# Mutating a nanobody against a dinitrogenase iron-molybdenum cofactor biosynthesis domain-containing protein

Target sequence: MIINSTSFKSITVDGKEYPYDIWIFADGTVKERNRNHEFTLEEFETITKGGPEVLIIGTGQYGVVKISEEVFKAAKEKAIEIIYDKTPEAIKRFNEVQGKKMAAAIHTTC

Starting nanobody, numbered sequentially along the chain: QVKLEESGGGSVQTGGSLRLTCAASGRSIRNYDVGWFRQAPGKEREFVSGISGRDGSTGYADSVKGRFTISRDNAKNTVDLQMNSLKPEDTAIYYCAAWAGRSDISREVYYFYWGQGTQVTVSS

A model of the two together, with the target as the first chain:
């Protein structure tokens, strides 16, 4: 799976353009993410159900998504590495990780 | 996976110097936040120094500022802590920690990878 590009309100995965925020589950399923400027423990539990080793969080083009500290605690307990950045950088990190079961939560606006 | 291994610990007299090295294997840590934390007997683990994976900016705990210098060598995949003017209060186990995020380098909660620690003992 390759994340090809992103722009404001848009992300392209395996050649398909999504005009909204997305989740990528550990099984490769792509679903619409509710546009939200907070990444909560509830969202973490939803996106990590497939038991990923790495969770990529794209915090938007300007990095406005805030991630609760309790998410980092829960990730440590489950041995899930969180990698987060502004969405343009986060997709580069997604493509760089190899040999790992991965999930992603990607905010495509601010 | 990233594995971290600390080296350079040992015993030194007050006023002495030591250089700690954090060597990473498994993956390059050039874009990782890397921090040094220490734990003295009977105390909570505390932040010592960190270097940002984003822009290379550095941070220091007030108790070590001016005496300790953190540096990164991407070619060797290492982060060093040069410790000068050592005091008995610096006696602790020193841990290297790393994570791929972009947040407060002083907050232990963010760090995913940890070394096993190296003892630093500063005698009077």

The effects of each mutation were inferred from modelling, so structures and outcomes alike were computed rather than measured.

## p.Asn31Trp/p.Phe112Ile

In the predictions, p.Asn31Trp/p.Phe112Ile appeared to compromise binding severely. The nanobody's Asn31, in CDR1, had made no stable contact, while Phe112, in CDR3, had rested against target Ala79, Ile80 and Glu81. The candidate had no reliable bound arrangement. Isoleucine may have been a poor substitute for a flat ring, but the bulky new tryptophan could also have been responsible. The starting design remained the reference, the best design so far.

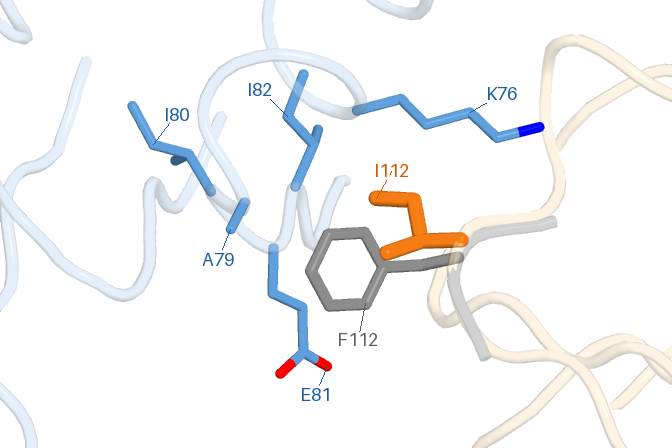
The p.Phe112Ile site near target Ala79, Ile80 and Glu81, with the old side chain gray, the new one orange and target residues blue. These views use one predicted model apiece and draw its polar contacts as dashes; the discussion ignores those that don't recur across predictions.

## p.Ala100Tyr

The predicted effect of p.Ala100Tyr was much stronger binding. In CDR3, Ala100 had touched target Ile83 and made a backbone hydrogen bond to target Arg93. Tyrosine lay against Ile83, Asp85 and Arg93 and hydrogen-bonded to the last two, suggesting that a ring with a polar tip suited this partly greasy, partly charged patch. Elsewhere, the nanobody's Tyr32 gained a hydrogen bond to target Glu81, and its Val109 and Phe112 engaged target Lys76. This candidate became the reference.

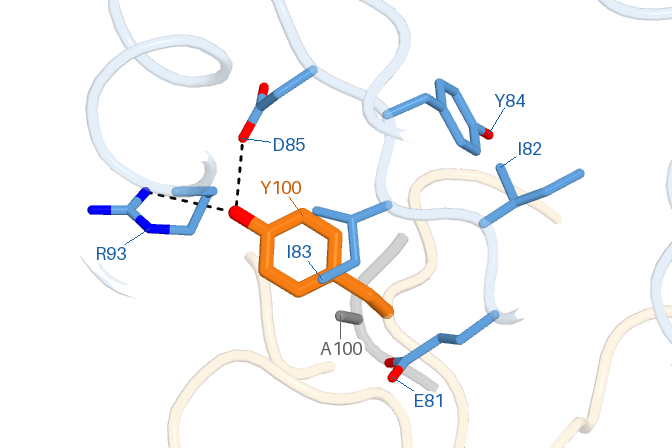
The p.Ala100Tyr site with target Ile83, Asp85 and Arg93.

## p.Arg27Tyr/p.Tyr32Asp/p.Ser103Ala/p.Phe112Tyr

This four-mutation variant was predicted to associate far less readily than the reference, and could not be placed with confidence. In CDR1, Arg27 had formed a salt bridge and Tyr32 a hydrogen bond with target Glu81. Removing both partners and introducing a negative aspartate nearby was plausibly costly. Ser103 had only grazed target Tyr84, while position 112 gained a hydroxyl on a well-packed ring. The individual effects could not be separated.

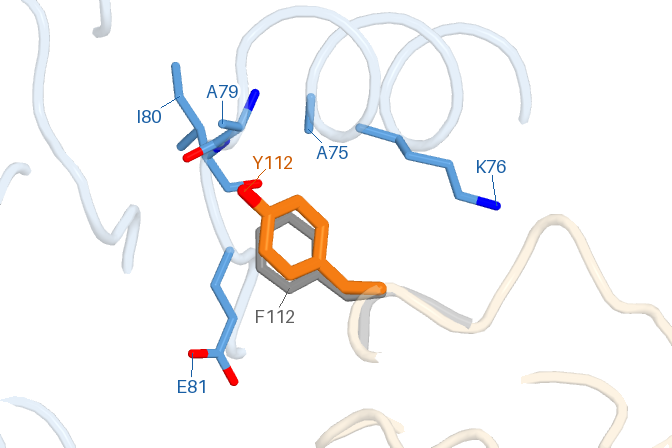
The p.Phe112Tyr site, overlaid on the reference pose, with target Lys76, Ala79, Ile80 and Glu81.

## p.Tyr113Lys

Binding-wise, the p.Tyr113Lys variant was predicted to be heavily impaired. Tyr113, in CDR3, had both leaned on target Glu81 and hydrogen-bonded to it. Lysine hardly reached that residue, and the nanobody's Val109 lost its backbone bond to target Lys76. A positive charge might seem a natural partner for glutamate, but the flexible chain apparently could not replace a ring that held a hydroxyl in position.

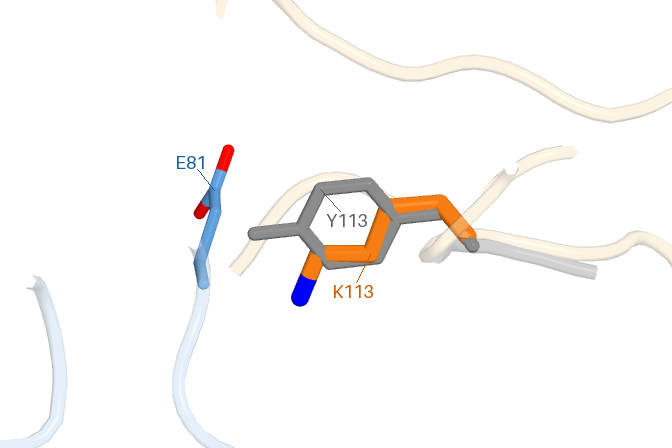
The p.Tyr113Lys site with target Glu81.

## p.Tyr111Thr

According to the modelling, p.Tyr111Thr appeared to weaken binding sharply, leaving no dependable pose. Tyr111 had hydrogen-bonded to target Lys76 through the backbone, which threonine could in principle do too, so that contact did not explain the result. Perhaps the ring supported the shape of CDR3, or the branched threonine disturbed it.

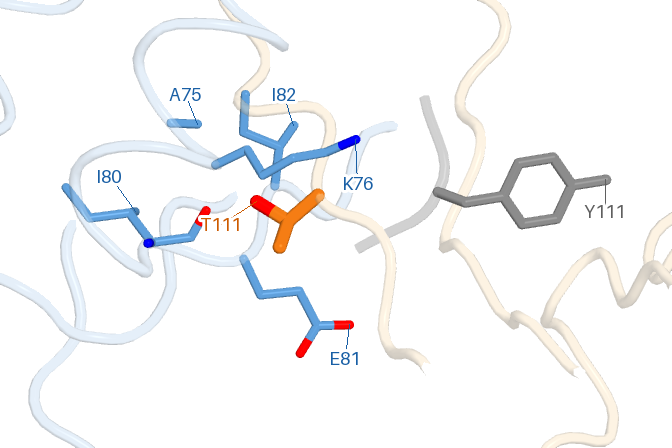
The p.Tyr111Thr site, overlaid on the reference pose, with target Ala75, Lys76 and Ile80.

## p.Arg102Ser

With p.Arg102Ser, binding was predicted to be neither stronger nor weaker. Arg102, in CDR3, had packed against target Tyr84, made a backbone hydrogen bond to it and formed a salt bridge with target Asp85. Serine kept only the backbone bond, and two nanobody contacts with target Lys76 also lapsed. However, Arg54 in CDR2 took over the bridge to Asp85, which may have compensated. The reference kept its arginine.

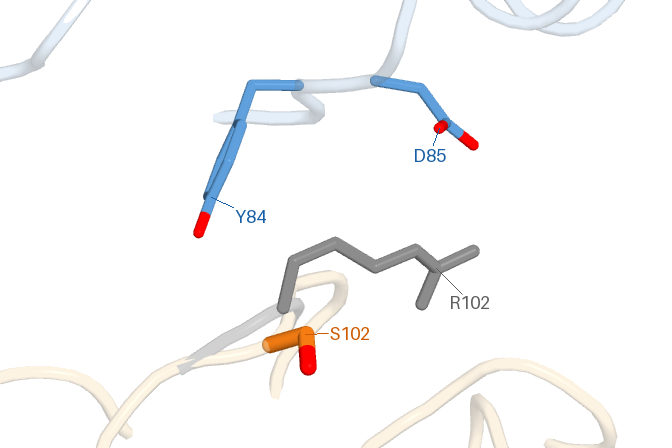
The p.Arg102Ser site with target Tyr84 and Asp85.

## p.Tyr32Lys/p.Tyr100Lys/p.Arg102His/p.Phe112Trp

The variant carrying these four mutations was expected to associate much less readily, and no convincing complex emerged. It gave up Tyr32's hydrogen bond to target Glu81 and the arginine that bridged to target Asp85. It also swapped Tyr100 for a positive lysine where the ring had met target Arg93, and enlarged the closely packed ring at 112. Lost bonds, repulsion and crowding were all possible causes.

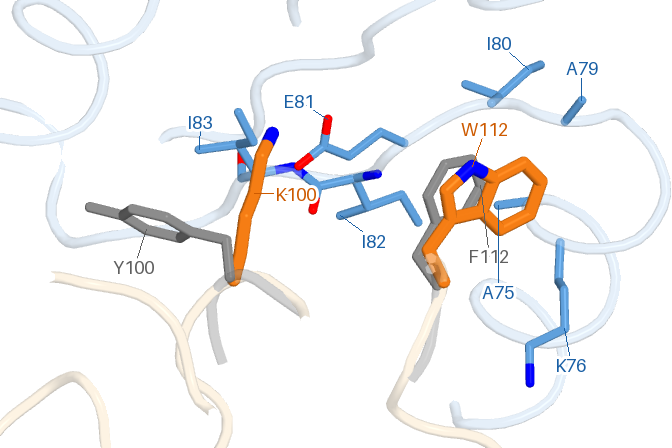
The p.Phe112Trp and p.Tyr100Lys sites, overlaid on the reference pose, with target Lys76, Glu81 and Ile83.

## p.Tyr100Phe/p.Arg102Tyr/p.Arg107Asp/p.Phe112Asn

Binding-wise, this combination was computed to be badly impaired, with no trustworthy pose. Phenylalanine at 100 lacked the hydroxyl available for bonding to target Asp85 and Arg93, and tyrosine at 102 could not form a salt bridge. In CDR3, Arg107 had paired with target Glu69, which aspartate would tend to repel, while asparagine removed the ring at 112. No single mutation could be blamed.

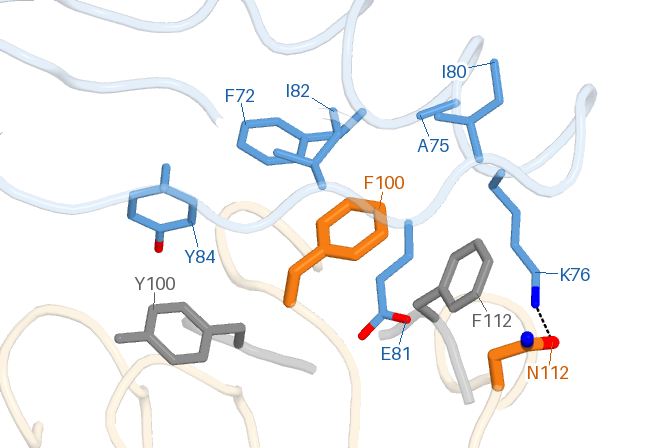
The p.Tyr100Phe and p.Phe112Asn sites with target Lys76, Ile80, Glu81 and Tyr84.

## p.Tyr32Trp

In the predictions, p.Tyr32Trp appeared to compromise binding greatly. Tyr32's hydrogen bond to target Glu81 gave way to a glancing contact. The nanobody also lost packing from Tyr100 on target Asp85 and from Arg102 on target Tyr84, along with Val109's bond to target Lys76. An aromatic ring was apparently not enough here: tryptophan lacked the hydroxyl, and its bulk may have shifted CDR3.

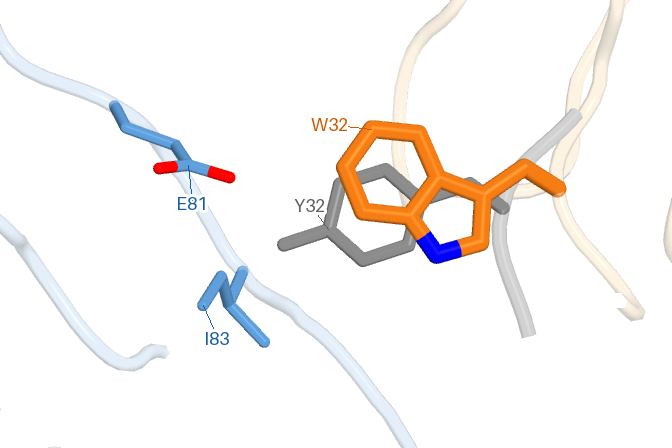
The p.Tyr32Trp site with target Glu81 and Ile83.

## p.Asn31Tyr/p.Trp99Tyr

The computed effect of p.Asn31Tyr/p.Trp99Tyr was stronger binding. Tyr31 just brushed target Arg93, where asparagine had held no contact. Trp99, in CDR3, had packed against target Phe72 and Tyr84, yet its replacement touched nothing consistently. The nanobody's Ser103 gained a hydrogen bond to Tyr84, while Val109 lost its bond to target Lys76. The smaller ring may have let the loop settle differently, though the contacts explained the gain only partly. Both mutations entered the reference.

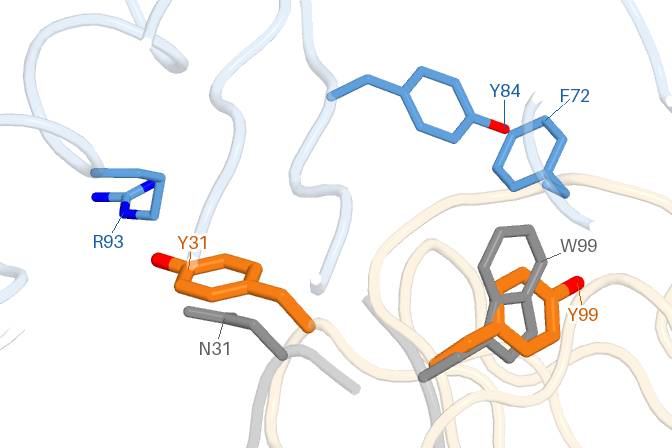
The p.Trp99Tyr and p.Asn31Tyr sites with target Phe72, Tyr84 and Arg93.

## p.Ser28Thr/p.Asp33Ser/p.Tyr100Ala/p.Arg102Tyr

This variant was predicted to associate more readily than the reference. CDR1 positions 28 and 33 made no lasting contact before or after. Returning to alanine at 100 gave up tyrosine's broad contacts, but kept the packing on target Ile83 and added a backbone-to-backbone hydrogen bond with target Tyr84.

Tyr102 traded arginine's salt bridge for packing against target Tyr84 and Asp85 and a hydrogen bond to target Thr59, while retaining the backbone bond to Tyr84. The nanobody's Tyr31 also settled onto target Arg93. Rings at 31 and 102 may have made the one at 100 dispensable, although no mutation was isolated. All four were carried forward.

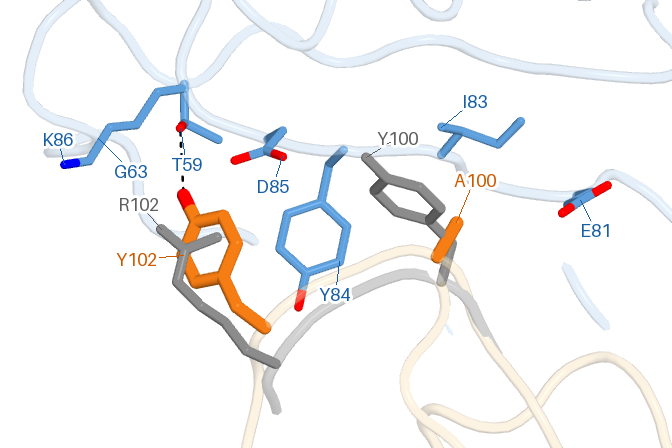
The p.Tyr100Ala and p.Arg102Tyr sites with target Thr59, Ile83, Tyr84 and Asp85.

## p.Phe112Glu

Binding-wise, the p.Phe112Glu variant was predicted to be severely impaired, and its placement was uncertain. A ring that had covered target Ala79, Ile80 and Glu81 became a negative side chain. This lone mutation indicated that position 112 mattered in its own right, probably because glutamate sacrificed hydrophobic packing and brought a like charge toward Glu81.

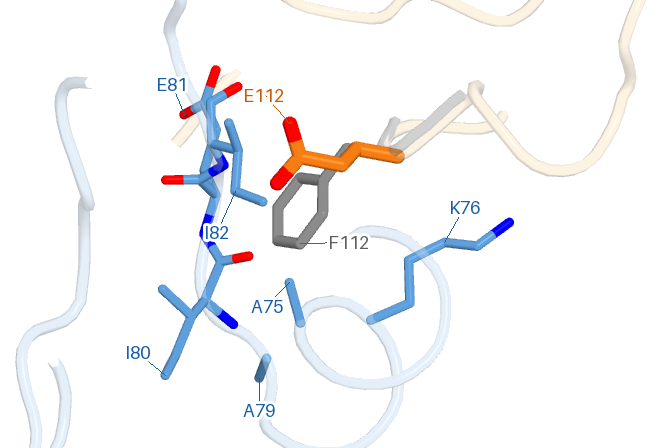
The p.Phe112Glu site, overlaid on the reference pose, with target Ala79, Ile80 and Glu81.

## p.Tyr111Phe/p.Phe112Asn

According to the modelling, p.Tyr111Phe/p.Phe112Asn appeared to undermine binding drastically, again without a reliable pose. Position 111, which had made a backbone bond to target Lys76, lost only its hydroxyl. Position 112 exchanged its ring for a small polar amide, seemingly ill suited to target Ala79 and Ile80. That was the likelier cause, but both positions had proved sensitive alone.

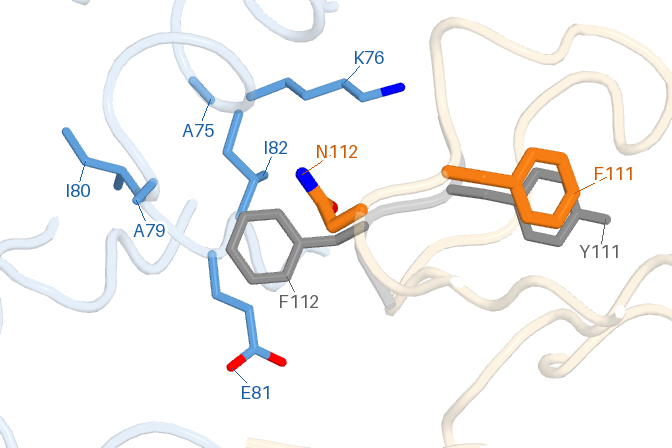
The p.Phe112Asn and p.Tyr111Phe sites with target Lys76, Ala79, Ile80 and Glu81.

## p.Ala100Ile

The expected effect of p.Ala100Ile was weaker binding. Isoleucine preserved both the packing on target Ile83 and the backbone bond with target Tyr84, and the nanobody's Tyr110 even gained packing and a hydrogen bond with target Glu69. The contacts therefore did not account for the decline. Since tyrosine had been favorable here earlier, branching close to the backbone was a more plausible problem than size alone.

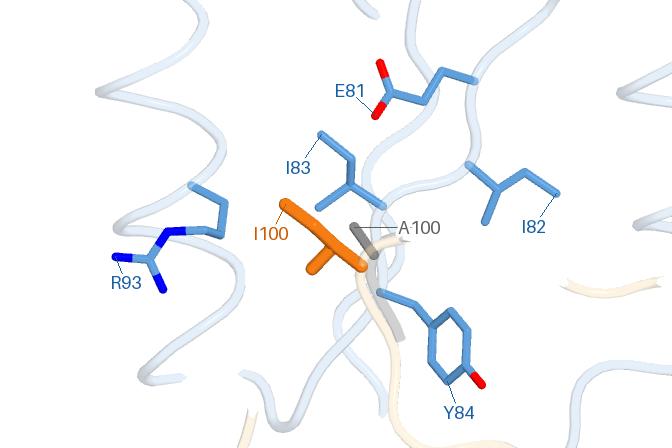
The p.Ala100Ile site with target Ile83, Tyr84 and Arg93.

## p.Tyr31Gly/p.Arg54Ser/p.Tyr99Phe/p.Tyr102Arg

This variant was expected to associate less readily than the reference. Gly31 kept only faint contact with target Arg93. Arg102 restored the salt bridge to target Asp85, but lost tyrosine's hydrogen bonds to target Thr59 and Tyr84 and its packing on Tyr84. Ser54 removed a positive charge near target Lys86, and Phe99 sat more closely against Tyr84. Losing two tyrosines from the interface may have outweighed these apparent benefits.

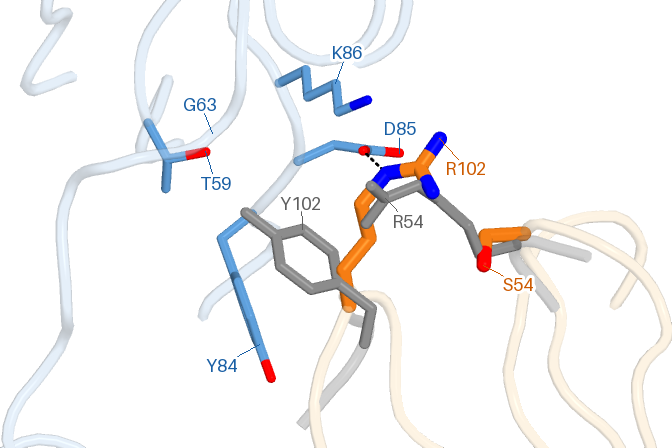
The p.Tyr102Arg and p.Arg54Ser sites with target Thr59, Tyr84, Asp85 and Lys86.

## p.Arg107Asn/p.Val109Glu

Binding-wise, p.Arg107Asn/p.Val109Glu was computed to leave the nanobody greatly impaired. Arg107's salt bridge to target Glu69 was reduced to a hydrogen bond. Val109 had nestled against target Glu69 and Lys73, with a backbone bond to Lys76, whereas glutamate merely placed a like charge beside Glu69. The nanobody's Tyr102 and Glu108 also lost their bonds to target Thr59 and Lys76, respectively. Making this stretch more negative probably pushed it away from the target helix.

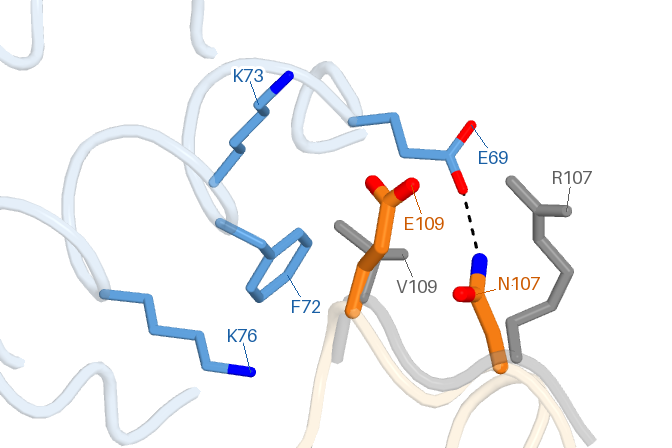
The p.Val109Glu and p.Arg107Asn sites with target Glu69, Lys73 and Lys76.

## p.Arg54Ser/p.Ser103Thr

In the predictions, p.Arg54Ser/p.Ser103Thr appeared to be neutral. Threonine retained a hydroxyl and reproduced both of Ser103's hydrogen bonds to target Tyr84. Ser54 made no stable contact, and removing arginine's charge from beside target Lys86 brought no evident benefit, suggesting that any repulsion was mild. Neither mutation was kept.

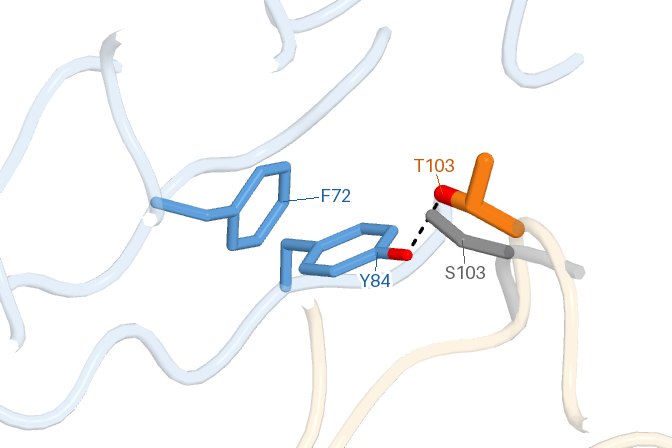
The p.Ser103Thr site with target Phe72 and Tyr84.

## p.Tyr32Ala/p.Tyr102Glu

The predicted effect of p.Tyr32Ala/p.Tyr102Glu was weaker binding. Alanine lost Tyr32's hydrogen bond to target Glu81. Glu102 held the backbone bond to target Tyr84, but neither reached target Thr59 nor packed against Tyr84 and Asp85. Its charge may also have been unwelcome near Asp85. Either substitution could have caused the decline.

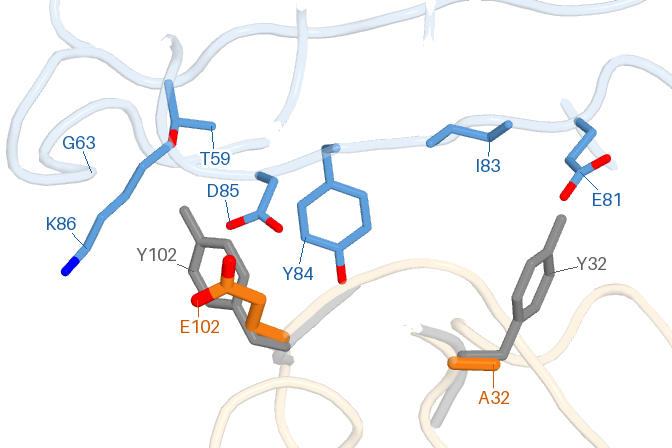
The p.Tyr102Glu and p.Tyr32Ala sites with target Thr59, Glu81, Tyr84 and Asp85.

## p.Glu108Asp

The p.Glu108Asp variant was predicted to associate about as readily as the reference. Both residues at this CDR3 position made a backbone hydrogen bond to target Lys76, so shortening the side chain probably mattered little. A new salt bridge between the nanobody's Arg30 and target Glu96 gave no clear advantage, and the reference stood.

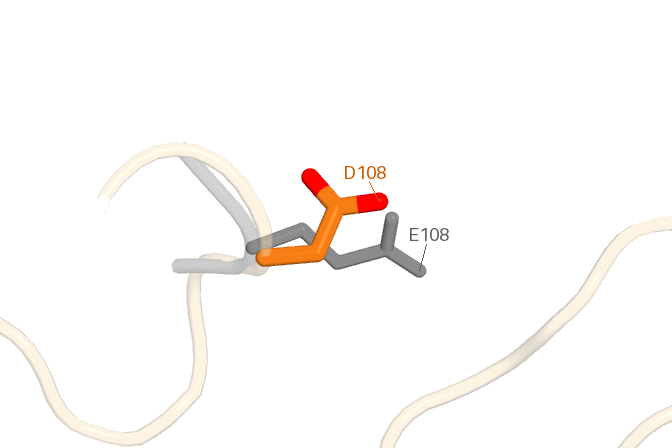
The p.Glu108Asp site, with no target residue close enough to be drawn.

## The final design

The best design overall was p.Ser28Thr/p.Asn31Tyr/p.Asp33Ser/p.Trp99Tyr/p.Arg102Tyr, with position 100 back at its original alanine. It was predicted to bind far better than the starting nanobody, through a confidently modelled interface.

Final sequence: QVKLEESGGGSVQTGGSLRLTCAASGRTIRYYSVGWFRQAPGKEREFVSGISGRDGSTGYADSVKGRFTISRDNAKNTVDLQMNSLKPEDTAIYYCAAYAGYSDISREVYYFYWGQGTQVTVSS

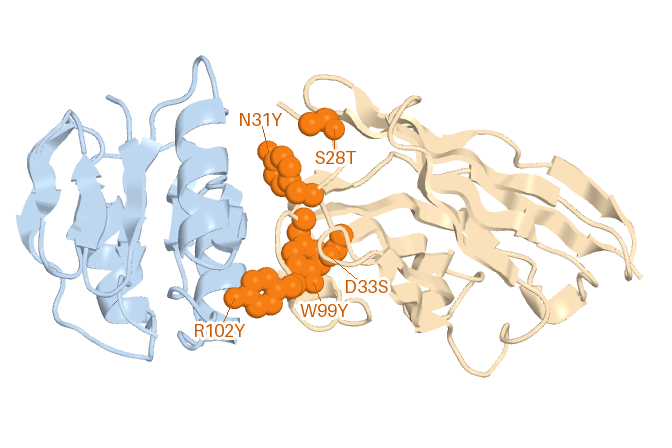
The whole final complex, with the target pale blue, the nanobody pale orange and side chains that differ from the start as orange spheres.

## What this target wants from a binder

The predictions favored surrounding target Glu81 with the nanobody's Arg27, Tyr32 and Tyr113, and covering the adjoining Ala79 and Ile80 with Phe112. Tyrosine at 111 also mattered, possibly for loop shape. Along the target helix, they favored positive Arg107 opposite Glu69, a small hydrophobic Val109 against Glu69 and Lys73, and backbone bonds to Lys76, with Tyr110 resting on Phe72.

Around target Ile83, Tyr84 and Asp85, they favored a tyrosine that could both pack and hydrogen-bond. It served first at nanobody position 100, and in the best design at 102, accompanied by Ala100, a small hydroxyl side chain at 103 and Tyr31 against target Arg93.

The predictions argued against negative charge facing target Glu69 or Glu81, isoleucine at 100, tryptophan at 32, threonine at 111 and lysine at 113. Every candidate that replaced Phe112 fared far worse, although only glutamate was tried alone. Extra salt bridges did not reliably help, and well-placed rings and hydroxyls were generally the better bet.